Varying an antibody against a phosphopantetheine-binding protein

Our target is a phosphopantetheine-binding protein from Fibrisoma montanum: MVHRLASIFEDMGIPASKLTDDADLTSQLELDELDLVNLQLQIELVFSLYLTNQQWSTIRTVGQLRQTLTHRTRKGMKIKAL

Our starting binder is an antibody Fv, with heavy and light variable domains: VH: QVQLQESGPGLVKPSETLSLTCTVSGGSISNSRLSWGWIRQPPGKGLEWIGSILHTGITIYNPSLKSRVTISVDTSKNQFSLKMNSMTAADTAVYYCARKNRLRVISGGGQYLSALDYWGQGTLVTVSS VL: QSALTQPPSVSGAPGQRVAISCTGSSAKVINDRSVHWYQQLPRTAPKLLIYGTSSRPSGVPDRFSGSQSGTSASLVITGLQPEDEADYFCQSYDSSTNPPVFGTGTKVTVL

Backbone model:
């Protein structure tokens, strides 16, 4: 779970050391809009889940992203599709 | 050494569609750390970002232009392209293609930040009847 | 309407120091994001000069330096050379809408 998310960010050029829970995706990781669209698509592919634009828009930090992925699996075992 | 070169017509009639192609040489367009952009500059004026594309085809556009802009990529030709329909005299500008790269920042723990590190030479597009 | 404002022109004699400011229209433009700088020599394409506020790409002389504080960023040229006569543009991102934004541009004249 955590390792797969870190791999997505590494592929985008963001080292794991920058992935603190309070790291804001835009102001601290400096992702632009194209990066954010790509990040959403990669997460949906890797974790086999679907995020609506509204659900995605509520995610501002790496910690919120981890929390969302954890809640979709409840015990961190699996992310439900749809 | 990576080079970008714009190609396309220098003259477009009002209401018609501009079509430009950027050819990348000295490096592959297929790279997950890079993105590819179009920027324009009216004569004697500043720079305006038009839109950007990943090698996978994912795009983002300037909201003020989005309704009439399409950017596409052809990885087999190492090219990406701009189409802008409904051209007017206000669209007369030098059109640049550019590469966005995530560049290492030594201070601050080795973070990578995105900048436009290579630009094409630009091509003047004049909109006139 | 540009969210990043620069003085239209600055000038200096060879060997002198010039500074170019880049001021965001709100705290969301510069305060939260790094600033990049591009040099555009006459009749040429822009070239990346400074990225991440203060980092120089290979081949850019150390007489070019950048800094950032609050809603303002600065490019400083020391030891001004005739070949530094160019237009200079800052660039950042609007944190509220997240598109790339270019500054209004500054012409540097070497006297």
């Amino acid at each position: 779970m955590v390792h797969r998310l870190a791999s997505i960010f590494e592929d985008m050029g963001i080292p794991a050391s920058k992935l603190t829970d309070d790291a804001d995706l835009t102001s601290q990781l400096e992702l632009d809009e194209l990066d954010l669209v790509n990040l959403q698509l990669q997460i949906e592919l890797v974790f086999s889940l679907y995020l609506t634009n509204q659900q995605w828009s509520t995610i501002r930090t790496v910690g919120q992203l981890r929390q969302t992925l954890t809640h979709r699996t409840r015990k961190g075992m699996k992310i439900k599709a749809l | 050494q990576v080079q970008l070169q714009e190609s396309g017509p220098g003259l477009v009639k009002p209401s018609e569609t501009l079509s430009l192609t950027c050819t990348v040489s000295g490096g592959s367009i297929s790279n997950s750390r890079l993105s590819w952009g179009w920027i324009r500059q009216p004569p004697g004026k500043g720079l305006e970002w038009i839109g950007s594309i990943l090698h996978t085809g994912i795009t983002i556009y300037n909201p003020s232009l989005k309704s009439r802009v399409t950017i596409s990529v052809d990885t087999s030709k190492n090219q990406f392209s701009l189409k802008m329909n409904s051209m007017t005299a206000a669209d007369t500008a030098v059109y640049y293609c550019a590469r966005k790269n995530r560049l290492r920042v030594i201070s601050g723990g080795g973070q990578y930040l995105s900048a436009l590190d290579y630009w094409g030479q630009g091509t003047l597009v004049t909109v006139s009847s | 309407q540009s969210a990043l404002t620069q003085p239209p022109s600055v000038s200096g004699a060879p060997g002198q120091r010039v500074a170019i400011s880049c001021t965001g229209s709100s705290a969301k433009v510069i305060n939260d994001r790094s600033v990049h700088w591009y040099q555009q020599l006459p009749r040429t394409a822009p070239k990346l000069l400074i990225y991440g506020t203060s980092s120089r790409p290979s081949g850019v002389p150390d007489r070019f330096s950048g800094s950032q504080s609050g809603t303002s960023a600065s490019l400083v040229i020391t030891g001004l050379q005739p070949e530094d006569e160019a237009d200079y543009f800052c660039q950042s991102y609007d944190s509220s809408t997240n598109p790339p934004v270019f500054g209004t541009g500054t012409k540097v004249t070497v006297l």

The site centres on an acidic stretch of the target, running from a loop into a helix and including Glu30, Asp32, Glu33 and Asp35. On that helix, Leu34 and Val37 offer a hydrophobic patch. I call every antibody residue heavy or light, numbered sequentially along its chain; all other residues are the target's.

The structures and binding changes here are all computed, with nothing measured in the lab. Each step edits the parent sequence, meaning the best design so far.

We begin with heavy R102F. This CDR-H3 arginine forms a salt bridge with Asp35, hydrogen-bonds to the Met12 backbone and rests against Gly13 and Ile14. Grafting the edit onto the parent sequence is predicted to loosen its grip greatly. No reliable bound structure emerges, plausibly because phenylalanine supplies bulk without the charge or hydrogen bonds.

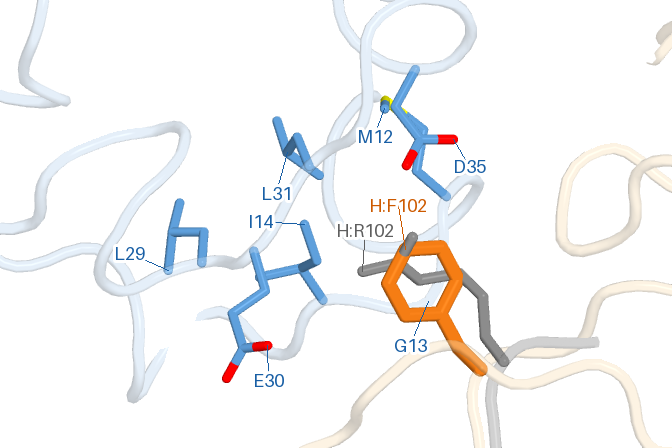
Heavy R102F, with the old side chain gray, the new one orange, and target residues including Met12, Ile14 and Asp35 blue. The close-ups each come from a single predicted structure, whose polar contacts are dashed; some don't hold up in repeat predictions, and the text doesn't count them.

Next comes light R33H, in CDR-L1. The arginine lies against Thr26 and Glu30, bonds to both backbones and pairs with the charge of Glu30. The computed binding outlook is strongly negative. The complex cannot be placed with confidence; histidine is probably too short, and too seldom charged, to stand in.

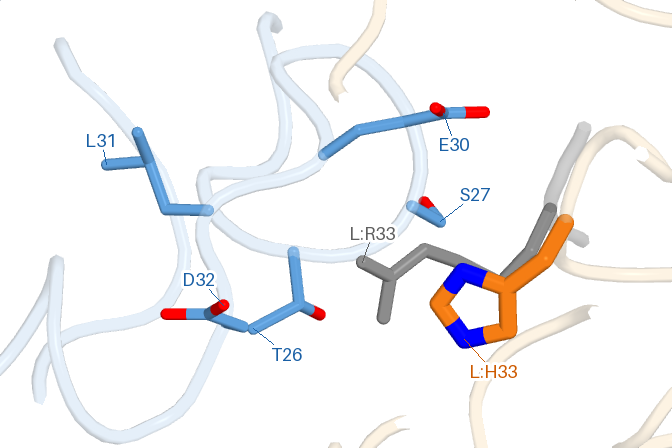
Light R33H beside target Thr26, Glu30 and Leu31.

Heavy K100V changes a CDR-H3 lysine that makes salt bridges to both Asp32 and Asp35. Predicted affinity after this edit is sharply reduced. We have no trustworthy structure to inspect, but valine would presumably leave two neighbouring acids without their shared positive partner.

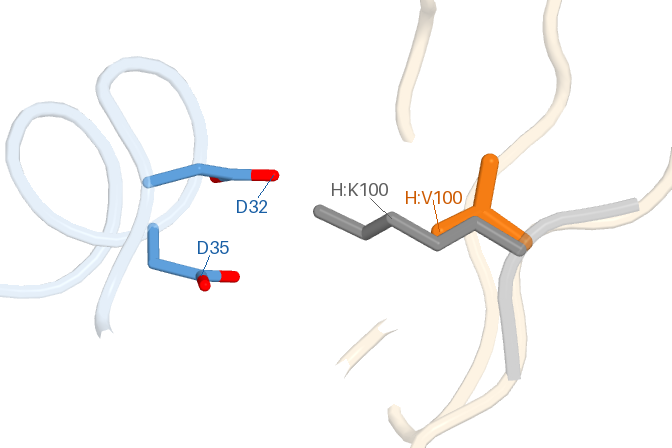
Heavy K100V, laid onto the parent's pose, with target Asp32 and Asp35.

Light S34I replaces a CDR-L1 serine that hydrogen-bonds to Glu30 through both side chain and backbone. The edit is expected to weaken binding severely. The bound arrangement is uncertain, though isoleucine lacks the hydroxyl and may crowd the acid with hydrocarbon.

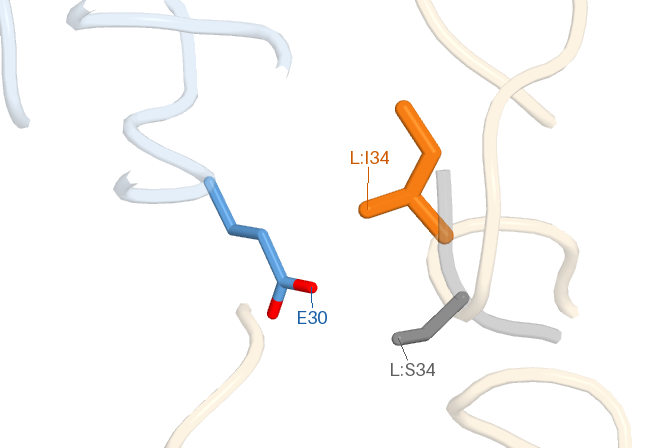
Light S34I beside target Glu30.

With light R33N we return to the arginine that holds Thr26 and Glu30. Under this edit, the modelled interface becomes far weaker. Again there is no dependable structure. Since asparagine and histidine can both form hydrogen bonds, I infer that arginine's reach and charge matter here.

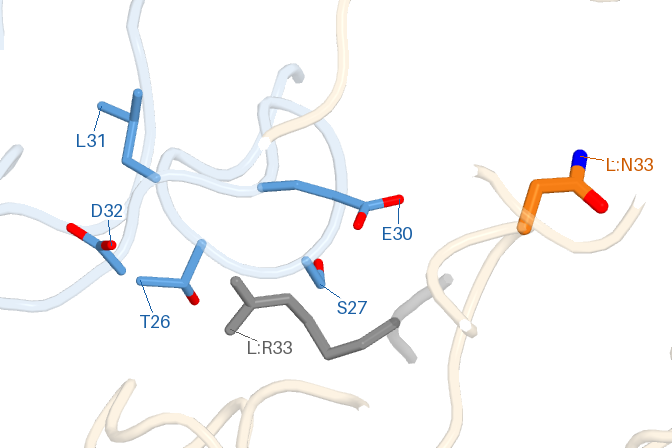
Light R33N, laid onto the parent's pose, near target Thr26 and Glu30.

Now take heavy I58F, in CDR-H2, where isoleucine touches Leu34, Val37, Asn38 and Leu41. Putting this into the parent sequence leaves its predicted grip about the same, so isoleucine stays. The ring contacts only Val37. Elsewhere, heavy Ser32 trades its bond to Asp11 for one to Asn38, and light Arg33 lets go of Thr26. The interface seems to accommodate the ring by shifting.

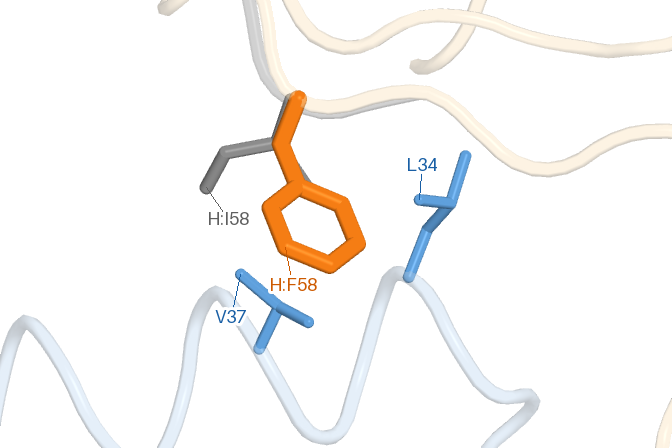
Heavy I58F, with the parent laid onto the new pose, beside target Leu34 and Val37.

Heavy L113S alters a CDR-H3 leucine that leans on Glu30. The computed outlook for binding is positive, and the edit joins the parent sequence. Serine hydrogen-bonds to Glu30, probably a better match for a carboxylate than hydrocarbon is. Heavy Arg102 gains a bond to the Leu29 backbone, heavy Tyr112 meets Pro15, and light Asn98 bonds backbone to backbone with Glu33, while light Ser34 loses its backbone bond to Glu30.

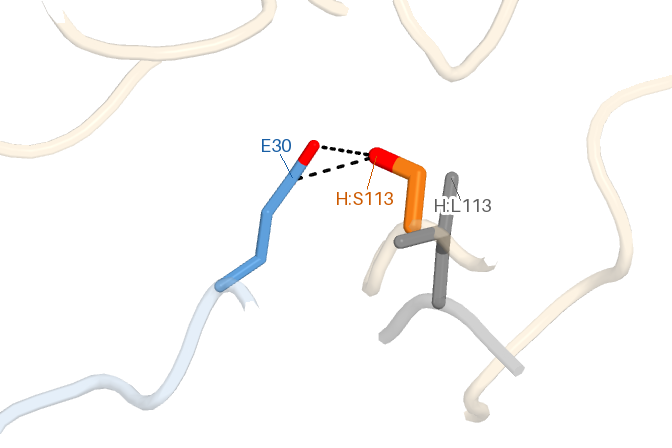
Heavy L113S beside target Glu30.

In heavy R102S, the arginine being replaced now touches Gly13 and Ile14, bonds to Leu29 and pairs with Asp35. Expected affinity falls steeply, and no convincing complex is found. With both a large ring and a small polar residue faring badly, this position appears to need a long, positive side chain.

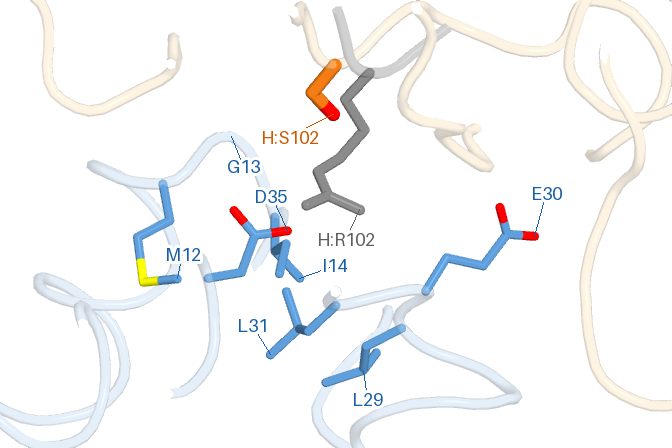
Heavy R102S among target Gly13, Ile14, Leu29 and Asp35.

Heavy G110W changes a CDR-H3 glycine that just grazes Lys18. The edit is predicted to weaken binding. Tryptophan also only brushes Lys18, so the contacts don't explain the loss. Perhaps the loop depends on glycine's backbone freedom.

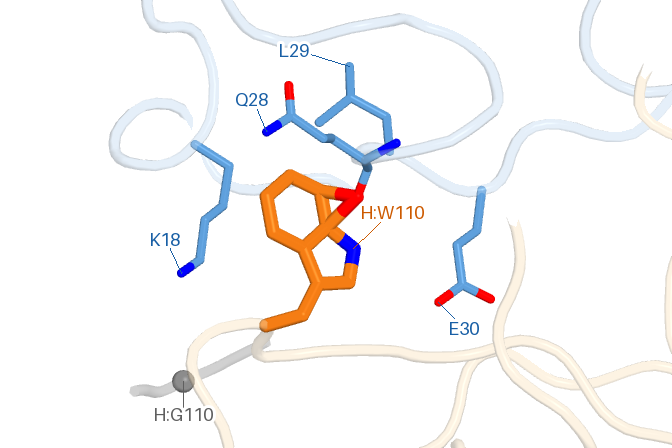
Heavy G110W, with the parent laid onto the new pose, near target Lys18 and Gln28.

Heavy I58L revisits the isoleucine lying against Leu34, Val37, Asn38 and Leu41. With this edit the modelled interface becomes stronger, and we carry it forward. Leucine keeps the first three contacts and gives up Leu41. The contacts alone don't account for the gain, but moving the side chain's branch may let it sit more comfortably on the helix.

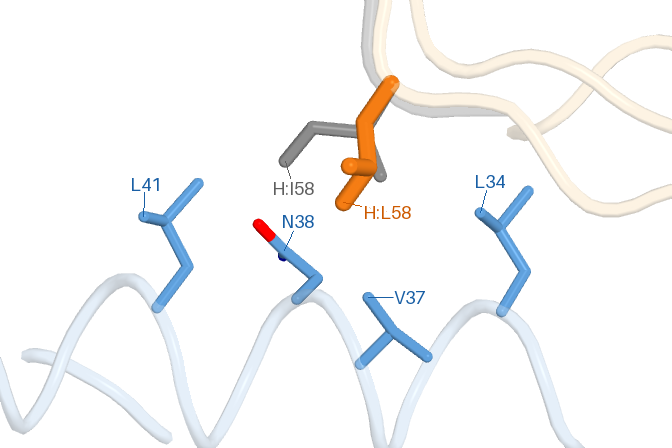
Heavy I58L with target Leu34, Val37, Asn38 and Leu41.

Light N98W takes us to CDR-L3, where asparagine touches Thr26 and Asp32 and shares a backbone hydrogen bond with Glu33. Adding it to the parent sequence loosens the predicted grip a great deal. Tryptophan merely rests on Glu33, without the bond. It is probably too large to sit where asparagine does.

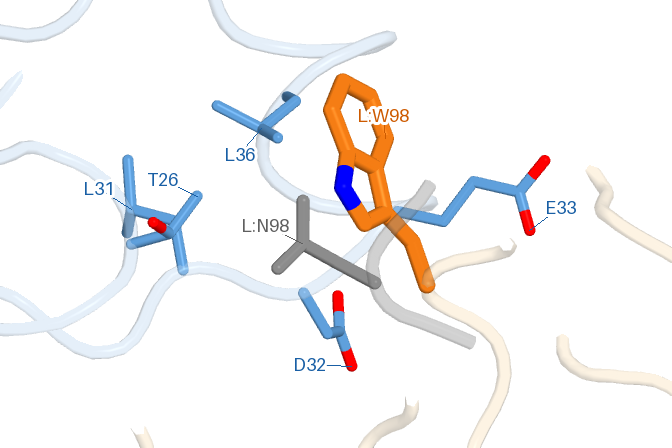
Light N98W near target Thr26, Asp32 and Glu33.

Heavy L58Q replaces the leucine that covers Leu34, Val37 and Asn38. The binding forecast is strongly negative. Glutamine reaches only Val37. Heavy Ser32 switches from Asp11 to Asn38, heavy Arg33 meets Met12 and heavy Thr56 meets Leu41, while light Asn98 loses Thr26 and its bond to Glu33. A polar amide likely suits this hydrophobic patch poorly, unsettling the wider interface.

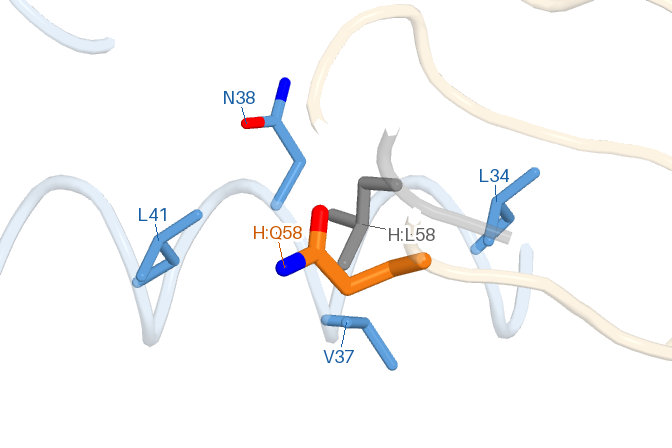
Heavy L58Q with target Leu34, Val37, Asn38 and Leu41.

Heavy I60V shortens a CDR-H2 isoleucine that sits against Glu33 and Leu34. Predicted affinity is improved, and valine enters the parent sequence. It touches the same two residues, so the cause isn't evident from the contacts. One carbon fewer may simply ease a tight fit.

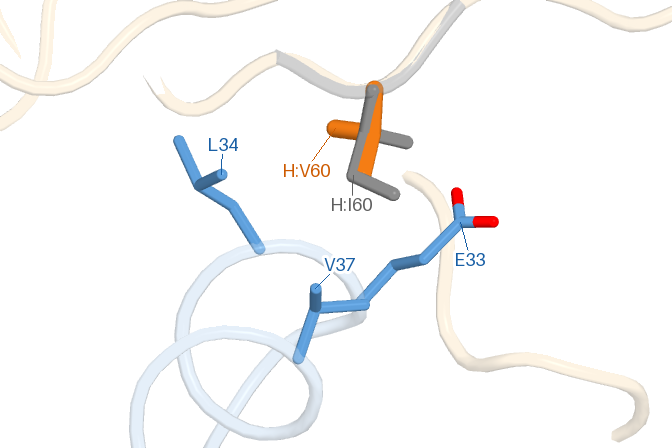
Heavy I60V beside target Glu33, Leu34 and Val37.

Heavy L58M again varies the leucine on Leu34, Val37 and Asn38. This edit weakens computed binding, so leucine remains. Methionine keeps those partners and adds Leu41, which shows that touching more residues need not help. Its flexible chain may cost more to hold in place.

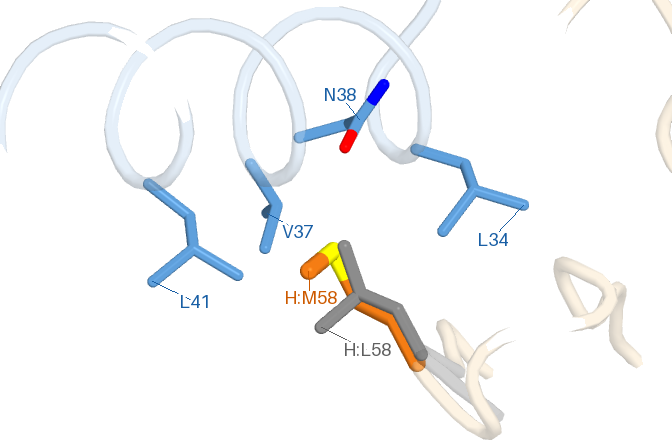
Heavy L58M with target Leu34, Val37, Asn38 and Leu41.

Light N98S changes the asparagine that now touches Thr26, Asp32 and Leu36 and bonds to the Glu33 backbone. Under this edit, the interface is expected to be neither clearly stronger nor weaker, and the parent sequence stands. Serine retains only Asp32 and the backbone bond. Meanwhile heavy Gly110 gains a backbone bond to Lys18, and heavy Arg102 leaves Gly13. Set beside tryptophan, this suggests that a compact residue preserving the Glu33 bond is enough.

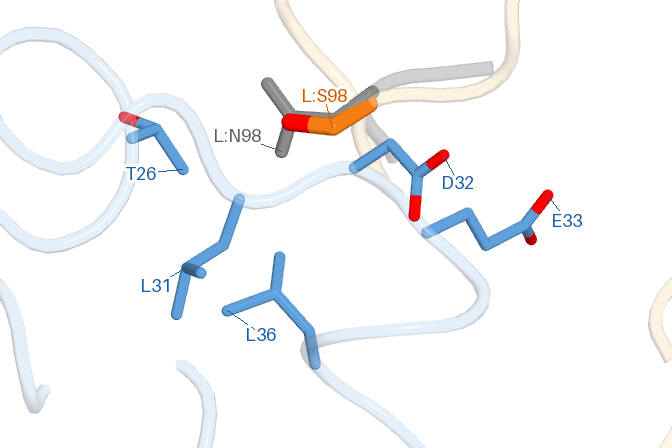
Light N98S near target Thr26, Asp32, Glu33 and Leu36.

The best design of the series carries heavy I58L, I60V and L113S, and is predicted to bind far better than the start, with a confidently modelled interface. Here is its sequence: VH: QVQLQESGPGLVKPSETLSLTCTVSGGSISNSRLSWGWIRQPPGKGLEWIGSILHTGLTVYNPSLKSRVTISVDTSKNQFSLKMNSMTAADTAVYYCARKNRLRVISGGGQYSSALDYWGQGTLVTVSS VL: QSALTQPPSVSGAPGQRVAISCTGSSAKVINDRSVHWYQQLPRTAPKLLIYGTSSRPSGVPDRFSGSQSGTSASLVITGLQPEDEADYFCQSYDSSTNPPVFGTGTKVTVL

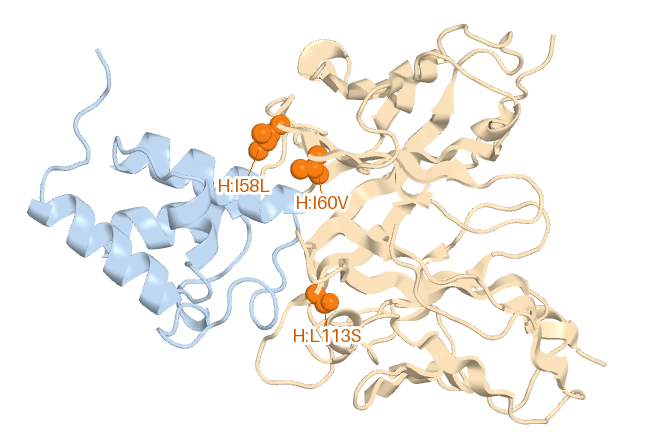
The whole final complex, with the target pale blue, the binder pale orange and side chains that differ from the start as orange spheres.

So what does this target want from a binder? The predictions favor long, positive side chains around its acidic stretch: heavy Lys100 pairing with Asp32 and Asp35, and heavy Arg102 and light Arg33, which in the final model hydrogen-bond to the target's loop backbone. At Glu30 they favor small hydroxyl residues, heavy Ser113 and light Ser34. On the helix around Leu34 they favor modest, branched hydrophobic residues, heavy Leu58 and heavy Val60. Light position 98 does well with a compact asparagine or serine that keeps the backbone bond to Glu33.

The same predictions advise against replacing those three positive residues, setting hydrocarbon against Glu30, putting glutamine or methionine at heavy position 58, or introducing tryptophan at heavy position 110 or light position 98.